# A minibinder against a Pseudomonas glutathione S-transferase family protein

Target sequence: MALNPAGKVPTLVDHTSTPPLVINQSNAIIQFADAKAPGRLAPAHSGPKRDRVLDRYFFFVTDVIGPSHAAFFLRQAGLIDAATVIDQRVIEQLVYAERFLTGDFMAGDQFSMADISAFTIAASIHDRLDWAVLSRLSRWFDAIEARPAVQRGLKAFQNH

Starting binder sequence: MKLFLDFEKTPDEYIFRVSSPDGKFNIELIGQRPKDKKDKEKQKLYIQDAKSVYILFEEIKDQE

The site on this glutathione S-transferase family protein combines a strand edge with several helices. The binder's third strand pairs with the target's backbone at Thr11, Val13 and His15. Its helix runs from the target's His69 and Phe72, past Phe157, Ile29 and Ala33, to Arg40, Arg147 and Arg152.

All structures and binding outcomes here come from computational prediction, and none from an assay. Each design alters the best binder so far, called the template, and is compared with it.

Design 1. Introduce Glu58Ala and predicted binding stays about the same. Glu58, on the binder's helix, forms a salt bridge with the target's Arg152 and packs on Ala149. Alanine keeps only the Ala149 contact, so the bridge appears dispensable. The template is unchanged.

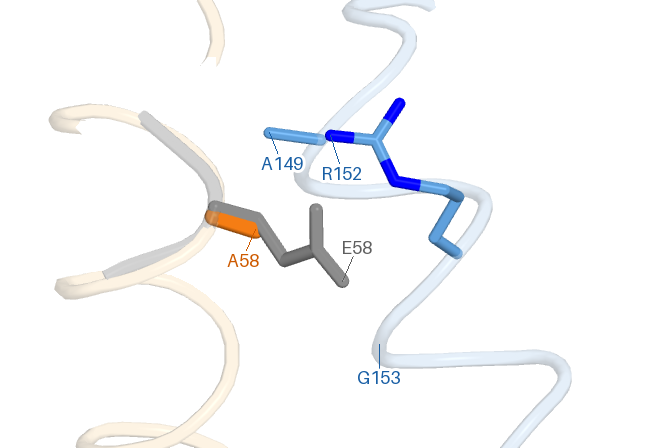
Glu58Ala, with the old side chain in gray, the new in orange, and the target's Ala149, Arg152 and Gly153 in blue. These views use one predicted model apiece and draw its polar contacts as dashes; some don't hold up in repeat predictions, and the text doesn't count them.

Design 2. Engineered into the template, Phe57Gly greatly loosens predicted binding. The phenylalanine rests on the target's Ala33, whereas the glycine variant cannot be placed with confidence. Losing a large nonpolar group and making the helix more flexible may both contribute. Phe57 stays.

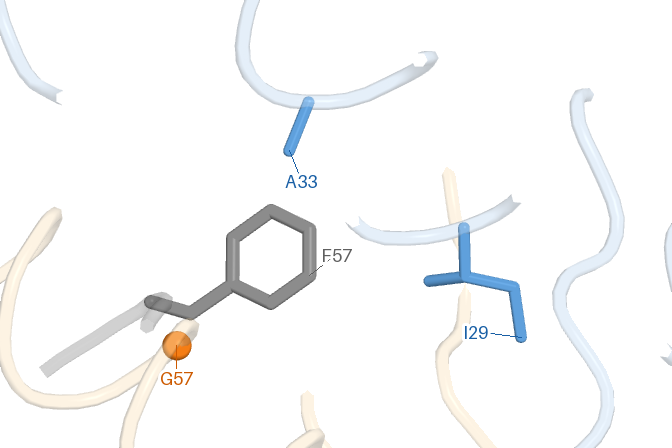
Phe57Gly beside the target's Ile29 and Ala33.

Design 3. The Leu56Ala variant is predicted to bind more strongly than the template. Leucine touches the target's Ile30, Ala33, Leu41 and Ile116, and alanine only Leu41. Meanwhile, the binder's Tyr54 gains contact with Ala156, and its Ile60 with Ala33. A smaller side chain may let the helix settle better against the target. This design becomes the template.

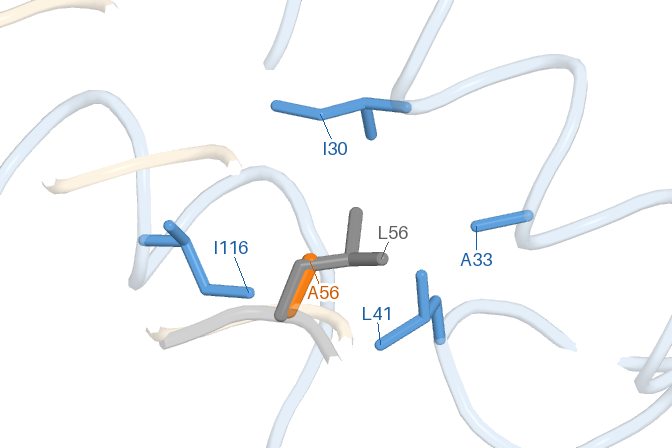
Leu56Ala among the target's Ile30, Ala33, Leu41 and Ile116.

Design 4. Applied to the template, Lys42Leu is roughly neutral for predicted binding. Near the start of the binder's helix, lysine only grazes the target's Ala6 and Phe72. Leucine packs on Phe73, a chemically suitable partner, but with no evident benefit, and is not retained.

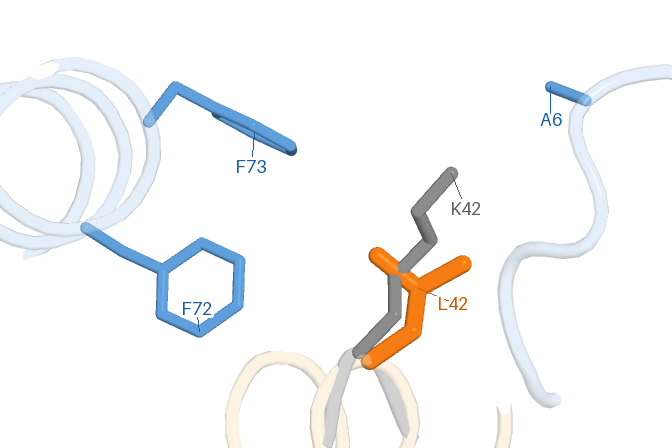
Lys42Leu near the target's Ala6, Phe72 and Phe73.

Design 5. The modelled interaction between the target and the Lys51Arg variant is essentially unaffected. Lysine packs on the target's Leu154. Arginine also reaches Gly153 and Phe157 and hydrogen-bonds to the backbone of Gly153 and Leu154. Contacts lost by the binder's Tyr46 and Gln48 may offset these gains. The template stands.

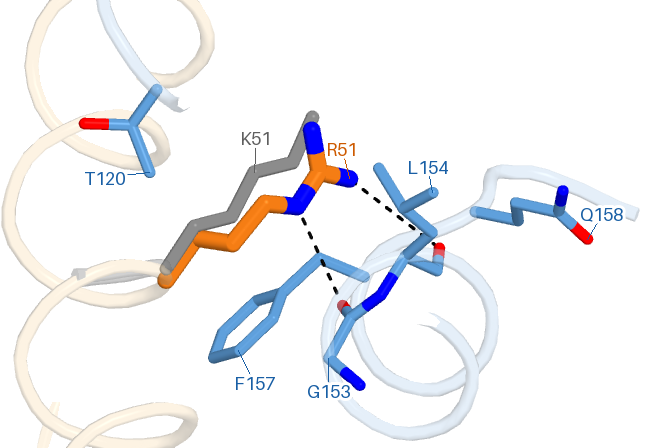
Lys51Arg beside the target's Gly153, Leu154 and Phe157.

Design 6. Introduce Lys42Ala with Tyr54Asn and predicted binding declines. Position 42 scarcely meets the target in either form. Tyr54 lies across the target's Gly153, Ala156 and Phe157, and the smaller, polar asparagine loses Ala156. The missing ring is the likelier cause, although the changes are not separated. Both are dropped.

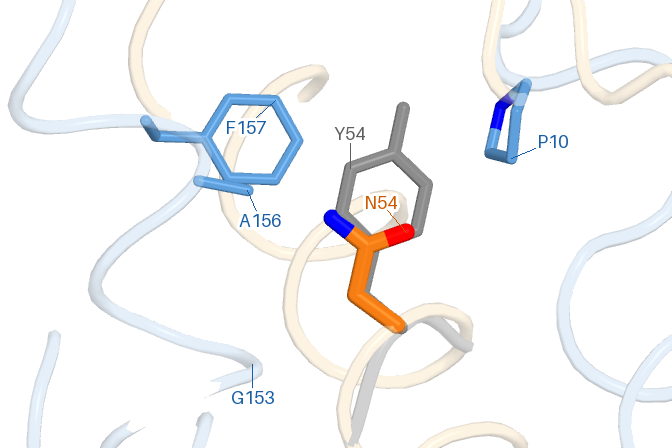
Tyr54Asn against the target's Gly153, Ala156 and Phe157.

Design 7. Engineered into the template, Lys9Ile leaves predicted binding much as it is. On the binder's first strand, lysine brushes the target's Asn159, and isoleucine brushes Ala156. Neither offers much contact, and the template is unchanged.

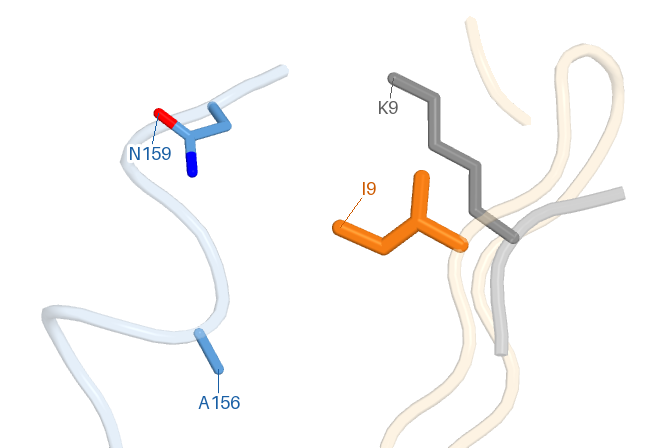
Lys9Ile near the target's Ala156 and Asn159.

Design 8. The variant with Tyr46Ser and Ile47Tyr is predicted to bind about as strongly as the template. Serine gives up Tyr46's packing on the target's Lys8 and His69, while Tyr47 meets Phe157 as isoleucine does. A new salt bridge from the binder's Glu41 to the target's Arg128 may help compensate. Neither change is kept.

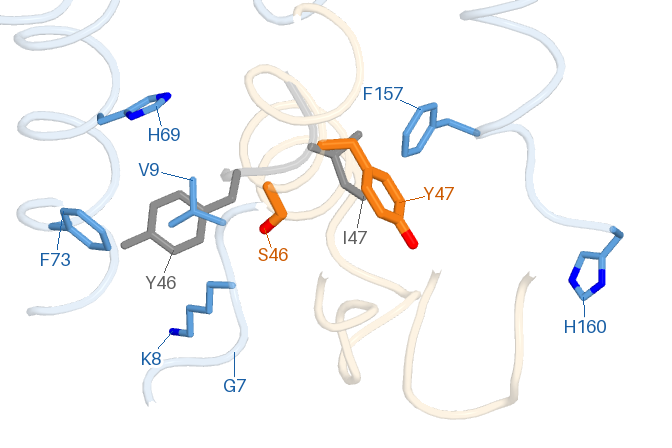
Tyr46Ser and Ile47Tyr with the target's Lys8, His69 and Phe157.

Design 9. Applied together, Gln32Pro, Gln48Arg and Asp49Ile disfavor predicted binding. Pro32 packs on the target's Val9, which glutamine only skims. Arg48 keeps Ser124, adds Thr120 and Ile121, and hydrogen-bonds to His69. Ile49 leaves the target's Ser26 for Val9 and His69, and the binder's Ser52 loses its hydrogen bond to Thr120. Proline in a strand and the loss of a polar partner for Ser26 are both plausible costs. All three changes are discarded.

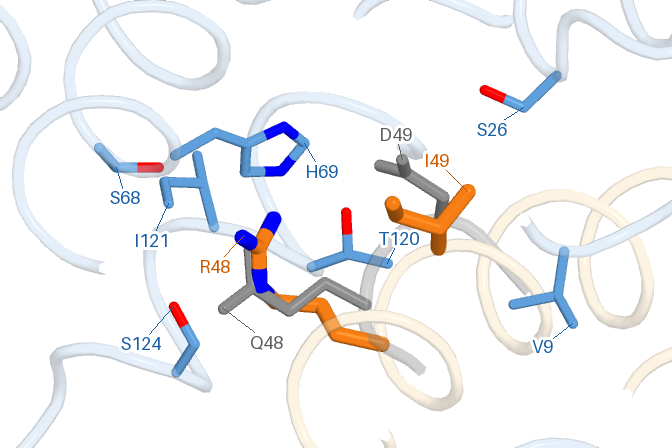
Gln48Arg and Asp49Ile among the target's Val9, Ser26, His69, Thr120 and Ser124.

Design 10. The computed interaction with the Glu59Phe variant is little affected. Both residues pack on the target's Phe111 and Ala149, but phenylalanine trades the Arg147 salt bridge for packing on Arg40. This mixed surface seems to accept either a charge or a ring. Glu59 remains.

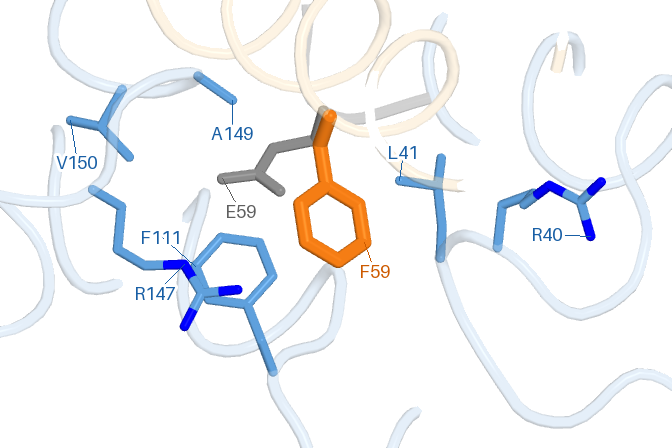
Glu59Phe among the target's Arg40, Phe111, Arg147 and Ala149.

Design 11. Introduce Gln32Leu, Lys51Arg and Ile55Val and predicted binding hardly shifts. Leu32, like glutamine, makes only glancing contact with the target's Val9. Arg51 again adds Gly153 and Phe157, while the shorter Val55 keeps Val150 but loses Ile116 and Gly153. Gains and losses may cancel, and the template stands.

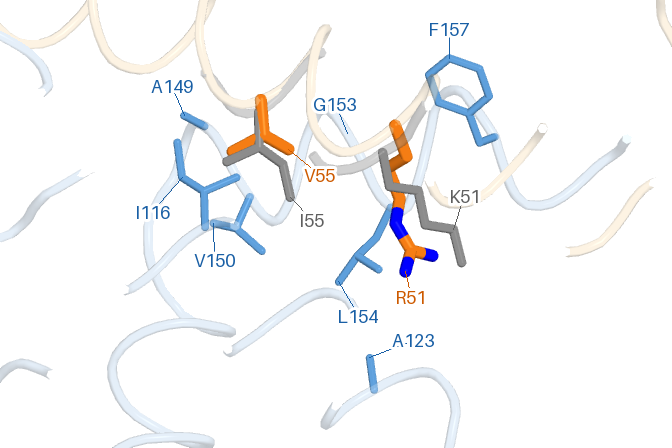
Ile55Val and Lys51Arg along the target's Ile116, Val150, Gly153, Leu154 and Phe157.

Design 12. Engineered into the template, Gln48Lys roughly preserves predicted binding. Glutamine packs on the target's Ser124. The longer lysine adds Ile65, Thr120 and Ile121 and hydrogen-bonds to His69. The cost of partly burying a charge may offset the added packing. Gln48 stays.

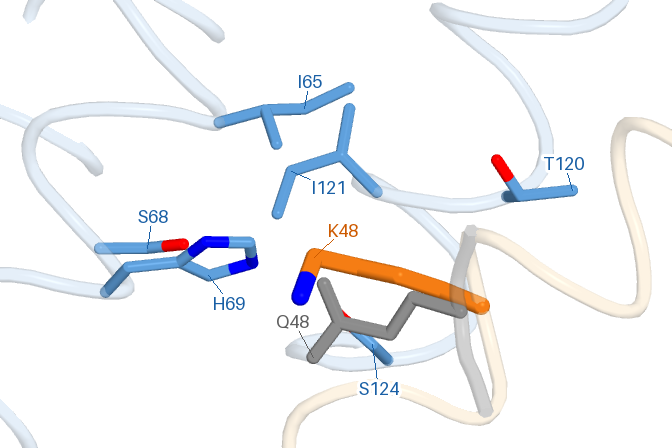
Gln48Lys among the target's Ile65, His69, Thr120, Ile121 and Ser124.

Design 13. The variant carrying Phe7His, Phe25Ile and Ala56Glu is predicted to bind less strongly than the template. His7 loses phenylalanine's contact with the target's Ala156, while Ile25 keeps the loop's contact with Lys36. Glu56 touches the same four nonpolar target residues as the original leucine, restoring bulk and adding a charge. That is a plausible penalty, though it is not isolated. None of the changes is kept.

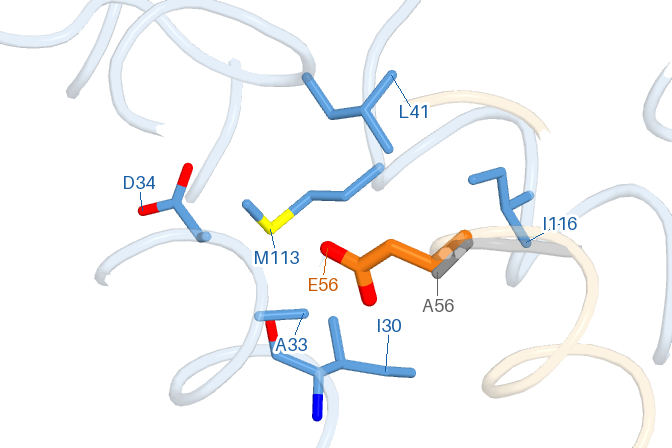
Ala56Glu among the target's Ile30, Ala33, Leu41 and Ile116.

Design 14. Applied together, Asn26Asp, Lys51Arg and Val53Ile favor predicted binding. Asp26 preserves the backbone pairing with the target's His15, and Arg51 again spans Gly153, Leu154 and Phe157. Ile53 keeps the target's Ser26 and Ile29 and exchanges Pro10 for Ile30, perhaps filling this largely nonpolar patch better. Lys51Arg alone is neutral in design 5, which points to the other changes or to the combination. All three enter the template.

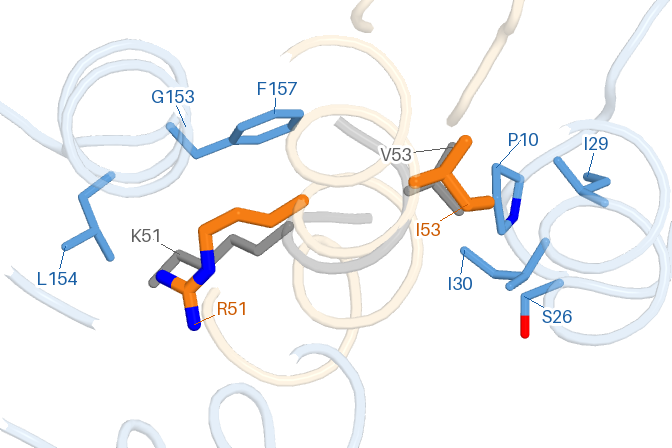
Val53Ile and Lys51Arg with the target's Ser26, Ile29, Ile30, Leu154 and Phe157.

Design 15. The modelled interaction with the variant bearing Leu29Val and Gln48Arg is about the same as the template's. In the pairing strand, Val29 exchanges leucine's contacts with the target's Pro10 and Ile29 for Leu12. Gln48 already hydrogen-bonds to the target's His69 and Ser124 here, and arginine adds a bond to Ser68. As in design 12, a longer, positive side chain brings no evident gain. Neither change is retained.

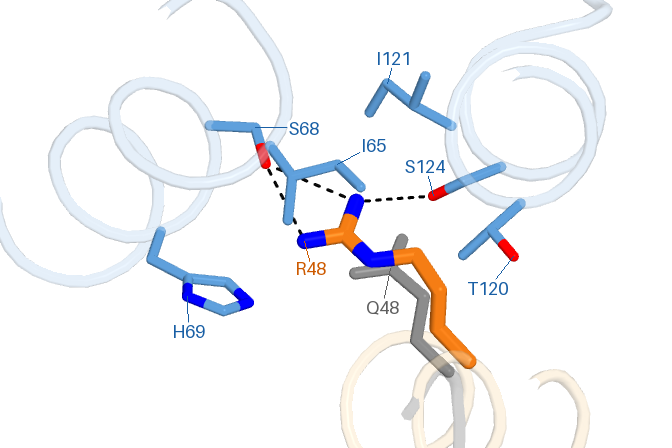
Gln48Arg near the target's Ser68, His69, Thr120 and Ser124.

Design 16. Introduce Lys9Ile with Lys24Val and predicted binding improves. Ile9 replaces lysine's hydrogen bond to the backbone of the target's Gln158 with packing on His160. Val24 keeps the backbone hydrogen bond to the target's Lys36 and also packs on it, while the binder's Phe25 gains Phe32, Ala33 and Ala37. Removing a positive charge beside Lys36 may let this loop sit closer. Lys9Ile alone is neutral in design 7, but on an earlier template, so the credit remains uncertain. Both changes are carried forward.

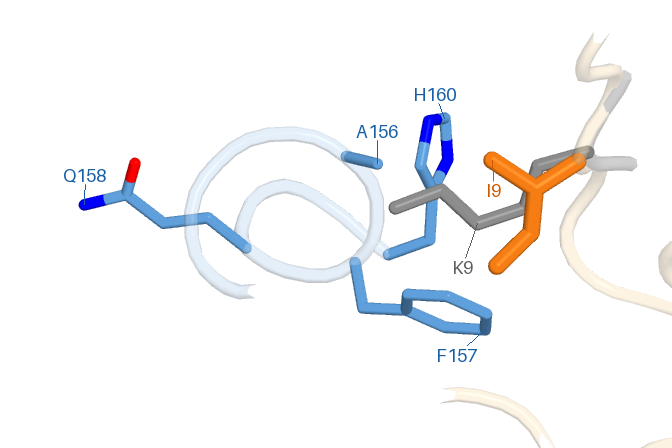
Lys9Ile near the target's Phe157, Gln158 and His160.

Design 17. Engineered into the template, Tyr14Phe, Leu45Asp and Glu64Gln loosen predicted binding. Position 14 shifts from the target's Pro10 to Val9, and Gln64 keeps the backbone hydrogen bond to Arg40. Asp45 hydrogen-bonds to His69 but loses leucine's packing on Phe72. Nearby, the binder's Asp39, Glu41 and Lys42 lose their links to Gln76, Arg75 and Phe72, respectively. A carboxylate may suit this aromatic patch poorly, though it is not tested alone. The changes are dropped.

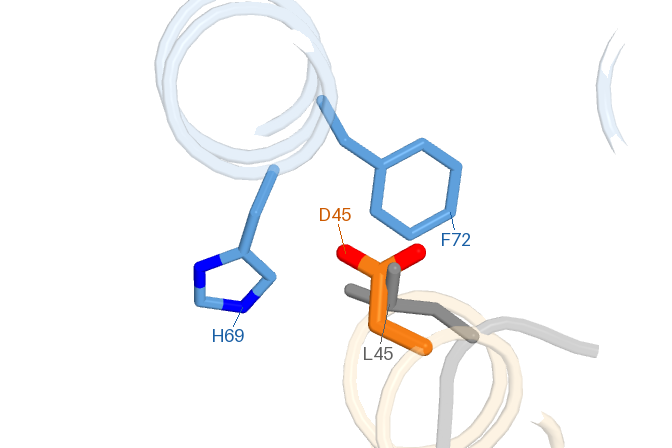
Leu45Asp beside the target's His69 and Phe72.

The best binder is design 16, which carries Lys9Ile, Lys24Val, Asn26Asp, Lys51Arg, Val53Ile and Leu56Ala. Its interface is modelled with confidence, and its predicted binding is far better than that of the starting binder.

Final binder sequence: MKLFLDFEITPDEYIFRVSSPDGVFDIELIGQRPKDKKDKEKQKLYIQDARSIYIAFEEIKDQE

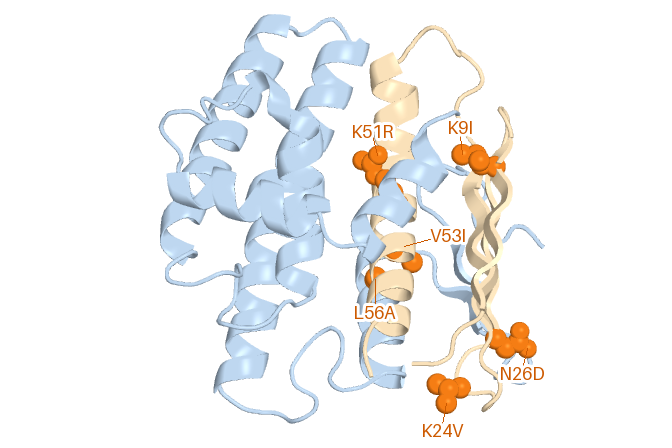
The final complex, with the target in pale blue, the binder in pale orange, and side chains that differ from the start as orange spheres.

The predictions favor a binder that pairs its backbone with the target's strand through positions 26, 28 and 30 and lays a well-fitted helix alongside. The clearest preferences, each from a single change, are for phenylalanine over glycine at 57 and alanine over leucine at 56, facing the target's Ala33 and Leu41, respectively.

Combined changes suggest further preferences: isoleucine at 53 against the target's Ile29 and Ile30, an aromatic ring at 54 by Ala156 and Phe157, and leucine at 45 on Phe72. They also point to a polar partner at 49 for the target's Ser26, and to nonpolar residues at 24 and 25 beside Lys36.

Binder positions 42, 48, 51, 58 and 59 tolerate the single changes tried, so extra contacts or salt bridges there need not strengthen predicted binding. The predictions argue most strongly against glycine at 57, then against bulk at 56, and more tentatively against acidic side chains at 45 and 56 or proline in the pairing strand.